Q: What is the target, and where does the binder sit?

A: It is a bacterial protein with an N-acetyltransferase domain. A three-helix minibinder covers a site of helices, strands and loops, with aromatic, aliphatic and charged side chains. Every structure and change in binding described here is predicted rather than measured.

Q: The target sequence is: MLSDDLIYLRKLEATDLERAWVWINDPGVYLKIGSQVPVSKSAQLKWFERTDQSADKIILAICIKESDAHVGNVSLDSIENRHRTARLSIFVGDTEQRGKSIGSRAIRLLADYAFNFLNLNRVWCKATSGDHQIIHFYESLGFKIEGVMRQHEYIDGNYVDKMIFGLLKDELEQ

The starting binder is: MSEAAQGAVFIALSILDPGDVDEEELQFAKAVLQRAREEDPDSINADQLESYVRESERRLAAQ

Here is the predicted structure of the unmutated complex.
Amino acid sequence: MLSDDLIYLRKLEATDLERAWVWINDPGVYLKIGSQVPVSKSAQLKWFERTDQSADKIILAICIKESDAHVGNVSLDSIENRHRTARLSIFVGDTEQRGKSIGSRAIRLLADYAFNFLNLNRVWCKATSGDHQIIHFYESLGFKIEGVMRQHEYIDGNYVDKMIFGLLKDELEQ
Amino acid sequence: MSEAAQGAVFIALSILDPGDVDEEELQFAKAVLQRAREEDPDSINADQLESYVRESERRLAAQ
Repeated sequence: MLSDDLIYLRKLEATDLERAWVWINDPGVYLKIGSQVPVSKSAQLKWFERTDQSADKIILAICIKESDAHVGNVSLDSIENRHRTARLSIFVGDTEQRGKSIGSRAIRLLADYAFNFLNLNRVWCKATSGDHQIIHFYESLGFKIEGVMRQHEYIDGNYVDKMIFGLLKDELEQ
Repeated sequence: MSEAAQGAVFIALSILDPGDVDEEELQFAKAVLQRAREEDPDSINADQLESYVRESERRLAAQ
């Protein structure tokens, strides 16, 4: 099992999707989003089944051991066994972003799994640029900056860059 | 933002693939984003979802 002393990673389950579906279809939400009906439940279940059986994508929930609270997701996708590479993505809850250890713990767990169980050589990620804290966060895990996608995103009225970070097998730091 | 809203945002981020846009997945993500903004206009997780949604919209429009 992918875990440390504070968190564990588990597969995303159909019940996670069902809870999201129940929430978005709450009558209070329906009135707020106008007359449009949200996406059908069957389309979401089809996506879940396809992804759960996929060899090139792994999506894991980040959960707190003590409470089982679901506080983020971490994933590998674009898994290329020939090239021994994958893209790593992470999202942690707003509260957990202030207590920065959740994100780094989850990345260490998944990267270790990628390198030592999936036999990958490299993981890479994209992050919105411009904040020393984001750069420091990834560099403290051993990631190196590999490039900048200039004006890749339009956020809050401004174009922002997206940075590319890469991590090789022997570069993961504790 | 409530635990339910945060969970829905995590699901939408996992479902939506800007590199391979599915219109039904995009519609779900947009509905989640709208609702999440109503609960917490300043949510960082909603900012992340909005980024995915806007990139998906740009890619769909370019086809």

What do the binder mutations L13F, R35N and S43E do?

A: Leu13 rests on target Phe91, Arg35 lies against target Trp23, Ile24 and Val29, and Ser43 hydrogen-bonds to target Asp94. The modelled interface deteriorates. The variant cannot be placed reliably, so the cause stays open.

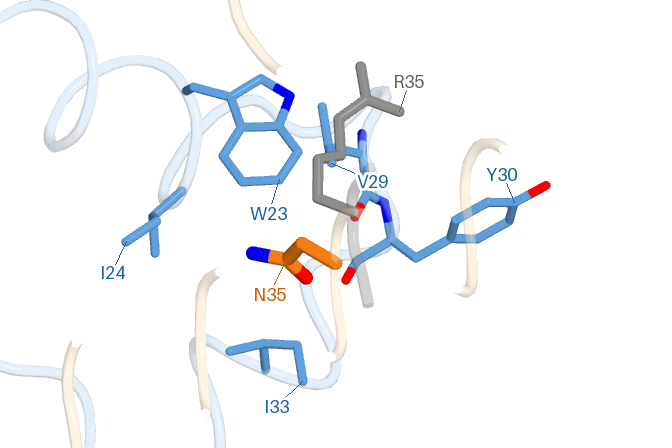
R35N near target Trp23, Ile24 and Val29, with the old side chain gray, the new one orange and target residues blue. Each close-up shows one of several predicted models, with close polar atoms joined by dashes; the discussion ignores those that don't recur across predictions.

Q: What about A5Y, S14Y and R58H?

A: Ala5 touches target Trp23, Ser14 meets target Ile59 and Asn73, and Arg58 grazes the target around Glu153. Here the modelled interface deteriorates sharply, leaving no dependable pose. Tyrosine may be too bulky for either small residue's place.

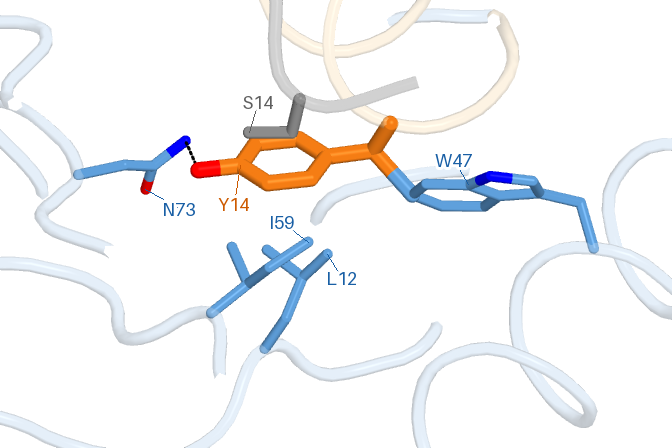
S14Y beside target Trp47, Ile59 and Asn73.

Q: And A5L, E24V and Q48V?

A: Ala5 sits on target Trp23 and Glu24 on target Ala43, while Gln48 brushes target Phe91 and Gln97. The modelled interface deteriorates greatly, and the placement is too uncertain to explain why.

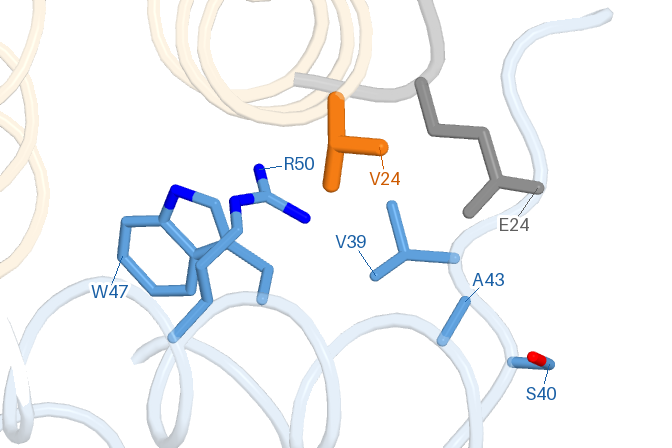
E24V near target Ala43, Trp47 and Arg50.

Q: How do E24D, N45S and S51K fare?

A: Glu24 touches target Ala43, Asn45 hydrogen-bonds to the target backbone at Val92 and Asp94, and Ser51 bonds to target Glu153. The modelled interface holds about level, so the starting design stays. Asp24 keeps its contact and Ser45 still bonds to target Asp94, which may help the variant tolerate Lys51 having no steady partner.

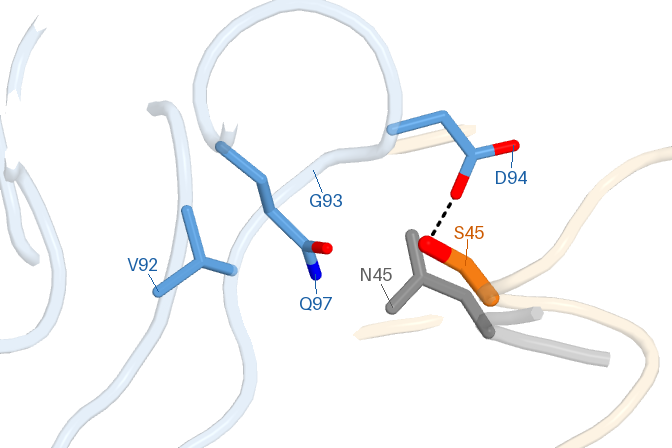
N45S beside target Val92, Gly93 and Asp94.

Q: What does E55V do alone?

A: Glu55 lies close to target Glu153, another negative charge. The modelled interface improves, making this the best design so far. Val55 packs against target Ile155 and binder Asp17 gains a hydrogen bond to target Ser89, although binder Ser51 loses its bond. Trading repulsion for a nonpolar contact is the likely benefit.

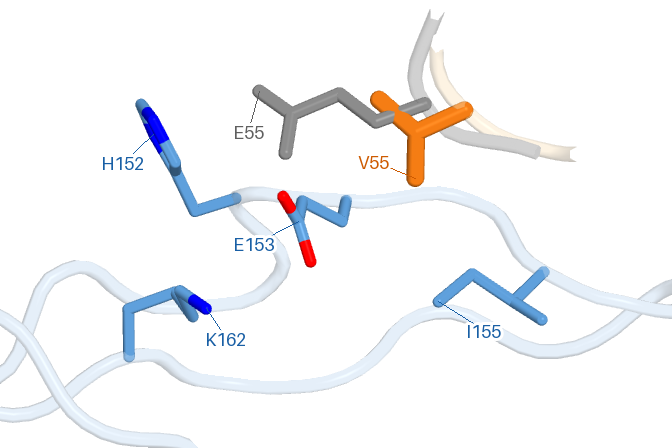
E55V near target Glu153 and Ile155.

Q: On that background, what about L13M, S14N and P18M?

A: Leu13 touches target Phe91, Ser14 meets target Ile59 and Asn73, and Pro18 hardly reaches target Arg87. The modelled interface improves greatly, and all three are kept. Met13 stays on target Phe91. Asn14 retains the hydrogen bond to target Asn73 while reaching target Trp47 and Phe91, and Met18 lies against target Lys57 and Ile59. Longer side chains probably fill the space better, though the credit cannot be divided.

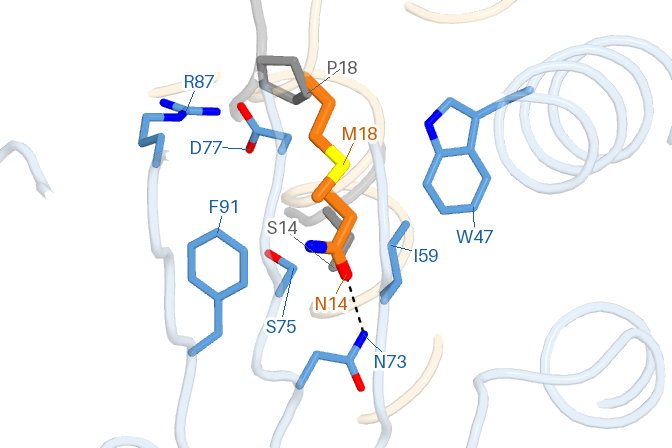
S14N and P18M among target Trp47, Ile59, Asn73 and Phe91.

Q: What happens with I11P?

A: Ile11 contacts target Asp16 and Leu17. With proline, the modelled interface deteriorates steeply. Pro11 touches target Leu12 and Leu17, but it lacks a backbone amide hydrogen and probably disturbs the first helix.

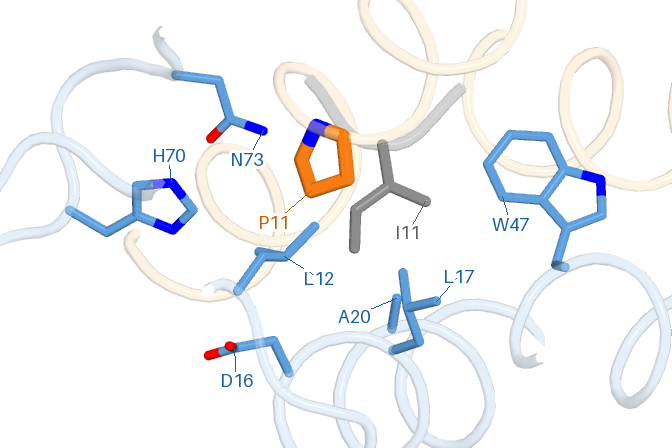
I11P beside target Leu12, Asp16 and Leu17.

Q: And E3L, D17S and A31P?

A: Glu3 bonds to the backbone of target His70, and Ala31 touches target Ile24. Asp17, though near target Asp77, forms a salt bridge with target Arg87 and a hydrogen bond with target Ser89. The modelled interface deteriorates. Leu3 loses the hydrogen bond, Ser17 keeps only a backbone bond to target Arg87, and Pro31 adds target Val39. Lost polar links or a strained second helix could be responsible.

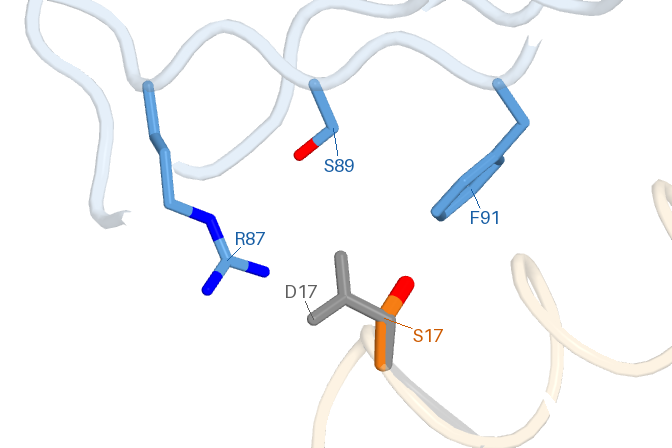
D17S near target Arg87, Ser89 and Phe91.

Q: What comes of M18N, Q34L and E39M?

A: Met18 rests on target Lys57 and Ile59, Gln34 touches target Ile33, and Glu39 hydrogen-bonds to target Trp23. The modelled interface deteriorates markedly. Leu34 and Met39 keep their neighbours, but the hydrogen bond goes and Asn18 makes only glancing contact. Either loss may matter.

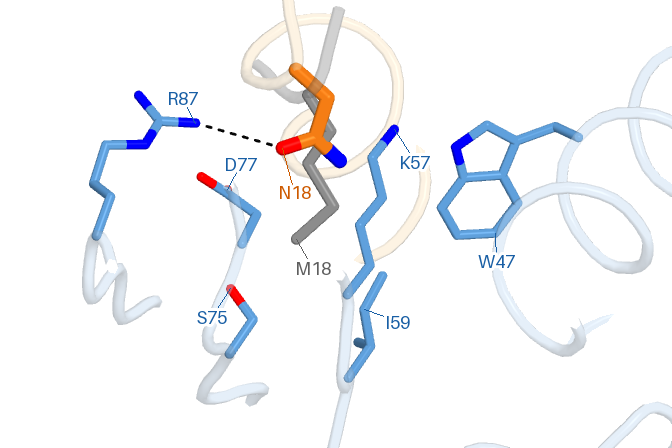
M18N near target Trp47, Lys57 and Ile59.

Q: How about F10R, M13T and D20F?

A: Phe10 nestles against the target from His70 to Asn73 and from Phe91 to Gly93. Met13 touches target Phe91, and Asp20 skims target Arg50. The modelled interface deteriorates severely, with no trustworthy pose. Burying arginine's charge is one plausible cause.

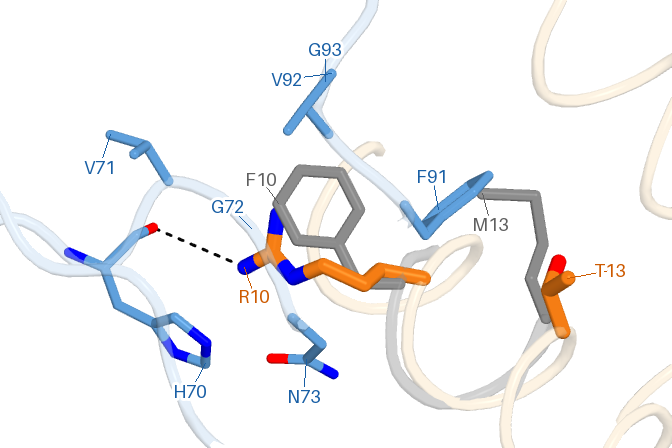
F10R and M13T beside target Val71, Gly72, Asn73 and Phe91.

Q: And F10I, V21A and E25Y?

A: Phe10 occupies that same patch, Val21 has no stable partner, and Glu25 touches target Ala43 and pairs with target Arg50. The modelled interface improves, and this variant becomes the best design so far. Ile10 covers target Val71, Gly72 and Asn73, Ala21 stays free, and Tyr25 lies on target Ala43 and Gln44. Binder Asn14 gains a hydrogen bond to target Ser75. A smaller nonpolar residue may let the first helix settle differently, but no mutation is isolated.

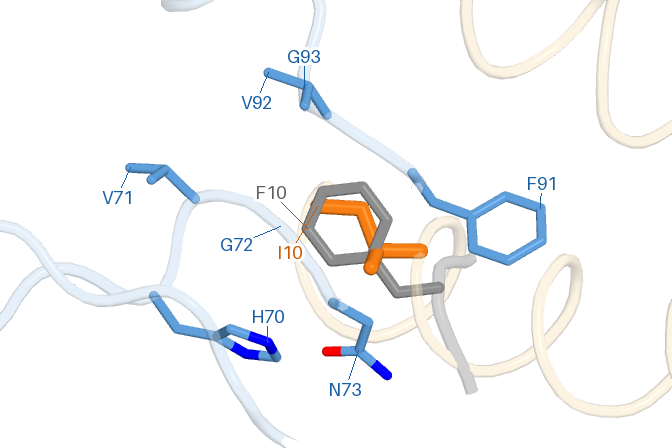
F10I beside target Val71, Gly72 and Asn73.

Q: What does I44N do?

A: Ile44 bonds to target Asp94 through its backbone. The modelled interface is essentially unchanged, and the mutation is not kept. Asn44 only grazes that aspartate, suggesting the position contributes little.

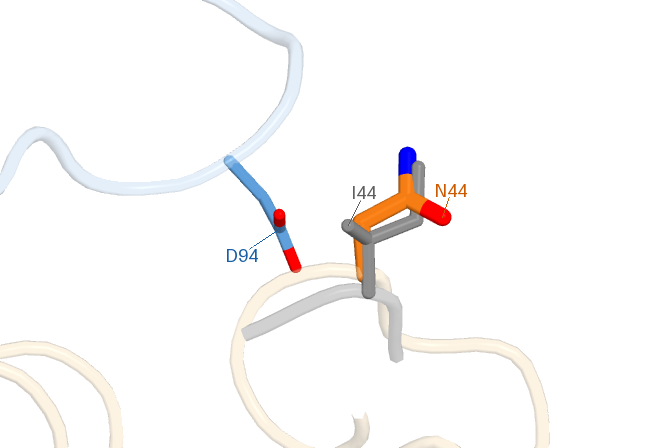
I44N next to target Asp94.

Q: And V32P?

A: Val32 leans on target Trp23. The modelled interface deteriorates heavily. Pro32 shifts to target Ile24, which binder Ala31 no longer touches. Proline probably distorts the second helix as well as giving up the tryptophan contact.

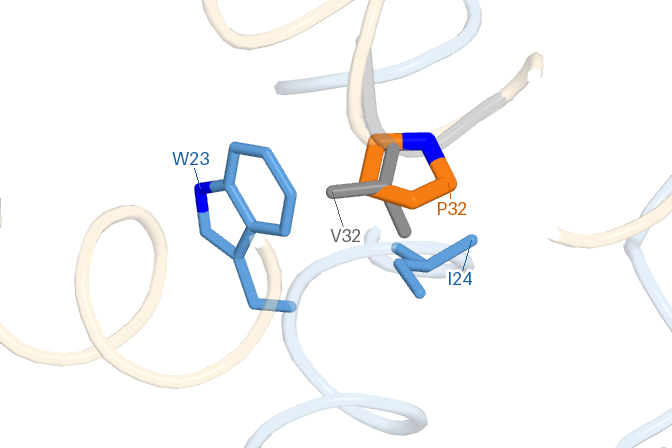
V32P beside target Trp23 and Ile24.

Q: What about N14E, E39Q and N45Q?

A: All three original residues make hydrogen bonds: Asn14 to target Asn73 and Ser75, Glu39 to target Trp23, and Asn45 to target Val92 and Asp94. The modelled interface deteriorates by a wide margin. Glu14 keeps its bonds, whereas Gln39 and Gln45 lose theirs. Those losses, or a charge placed among target Trp47, Ile59 and Phe91, could explain it.

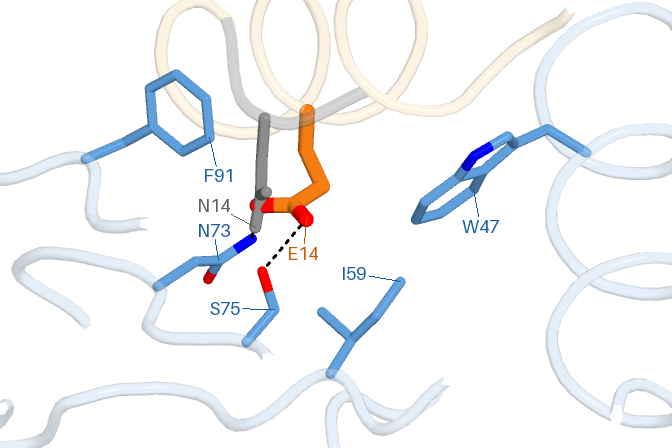
N14E among target Trp47, Ile59, Asn73, Ser75 and Phe91.

Q: How does Y52T fare?

A: Tyr52 lies against target Phe91. Little changes in the modelled interface, and tyrosine stays. Thr52 has no lasting contact, so the ring seems dispensable, perhaps because the first helix also covers that phenylalanine.

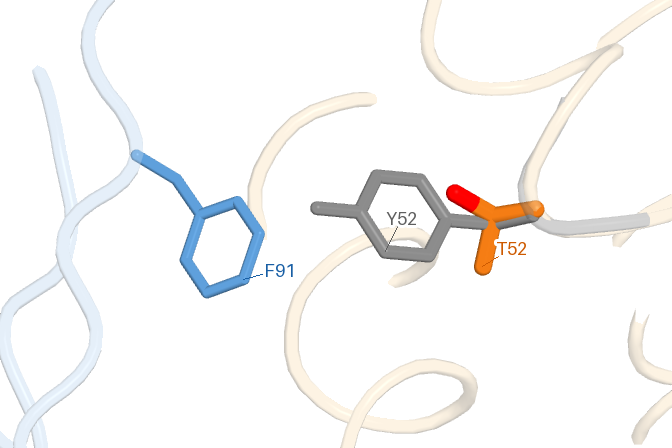
Y52T near target Phe91.

Q: And N14V, F28M and A31I?

A: Asn14 bonds to target Asn73 and Ser75, Phe28 sits among target Trp21, Ile24, Val39 and Gln44, and Ala31 touches target Ile24. The modelled interface deteriorates sharply. Met28 keeps the same neighbours and Ile31 adds target Gln36, but Val14 cannot make the side-chain hydrogen bonds. Their loss is a likely contributor.

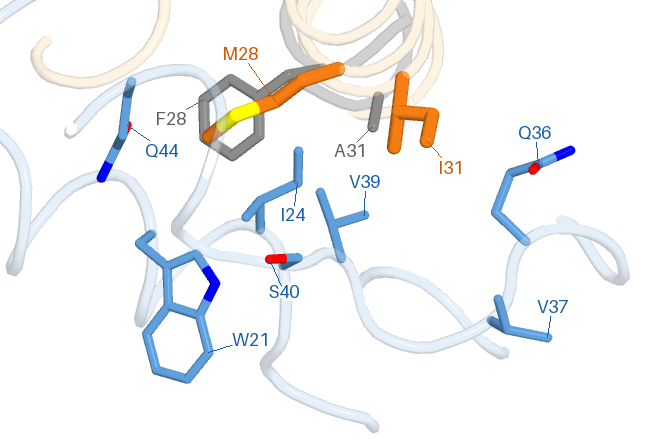
F28M and A31I near target Trp21, Ile24, Gln36 and Val39.

Q: What happens with D20L?

A: Asp20 now forms salt bridges with target Arg50 and Lys57. The modelled interface stays much the same, and the mutation is dropped. Leu20 rests on target Thr51 and Lys57, so packing may offset the lost charge pairs.

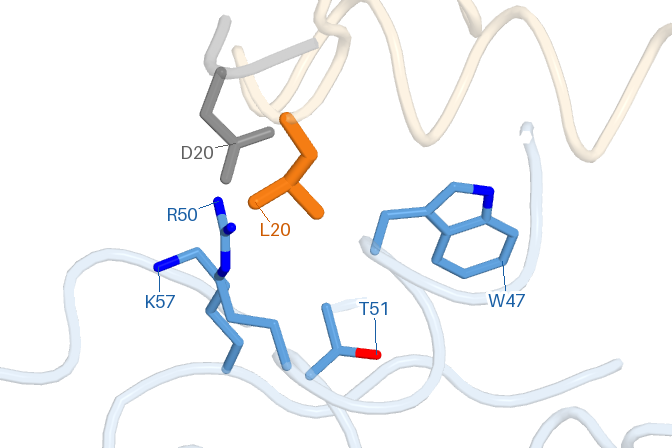
D20L beside target Arg50, Thr51 and Lys57.

Q: Which design is best overall?

A: The one carrying F10I, L13M, S14N, P18M, V21A, E25Y and E55V. Its modelled interface improves greatly on the start and is confidently predicted. Its sequence is: MSEAAQGAVIIAMNILDMGDADEEYLQFAKAVLQRAREEDPDSINADQLESYVRVSERRLAAQ

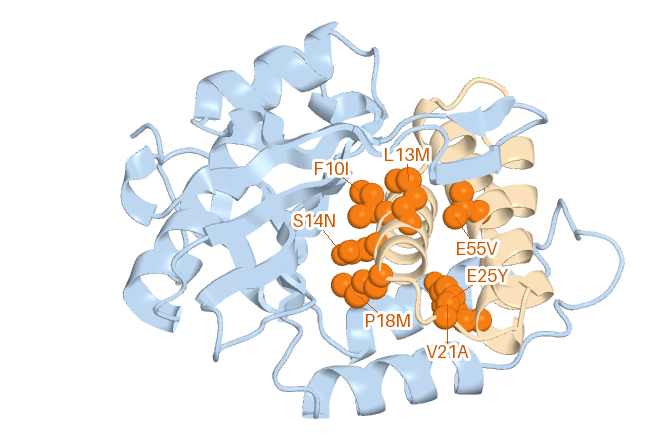
The final complex, with the target pale blue, the binder pale orange and side chains that differ from the start as orange spheres.

Q: What does this target want from a binder?

A: Along the binder's first helix, the predictions favor nonpolar Ile10, Ile11, Met13 and Met18 around a neutral hydrogen-bonding Asn14, which reaches target Asn73 and Ser75, with Asp17 paired to target Arg87. On the second, they favor aromatic Tyr25 and Phe28 near target Gln44, and nonpolar Val32 and hydrogen-bonding Glu39 against target Trp23. On the third, they favor a short polar residue at 45 for target Asp94 and a nonpolar one at 55. Many of these preferences rest on mutations made together, while binder positions 20, 44 and 52 each tolerate a substitution alone.

The predictions argue against proline at binder positions 11 and 32, and against an acid at 55 facing target Glu153. More tentatively, they disfavor charge at 10 or 14 and bulk at 5.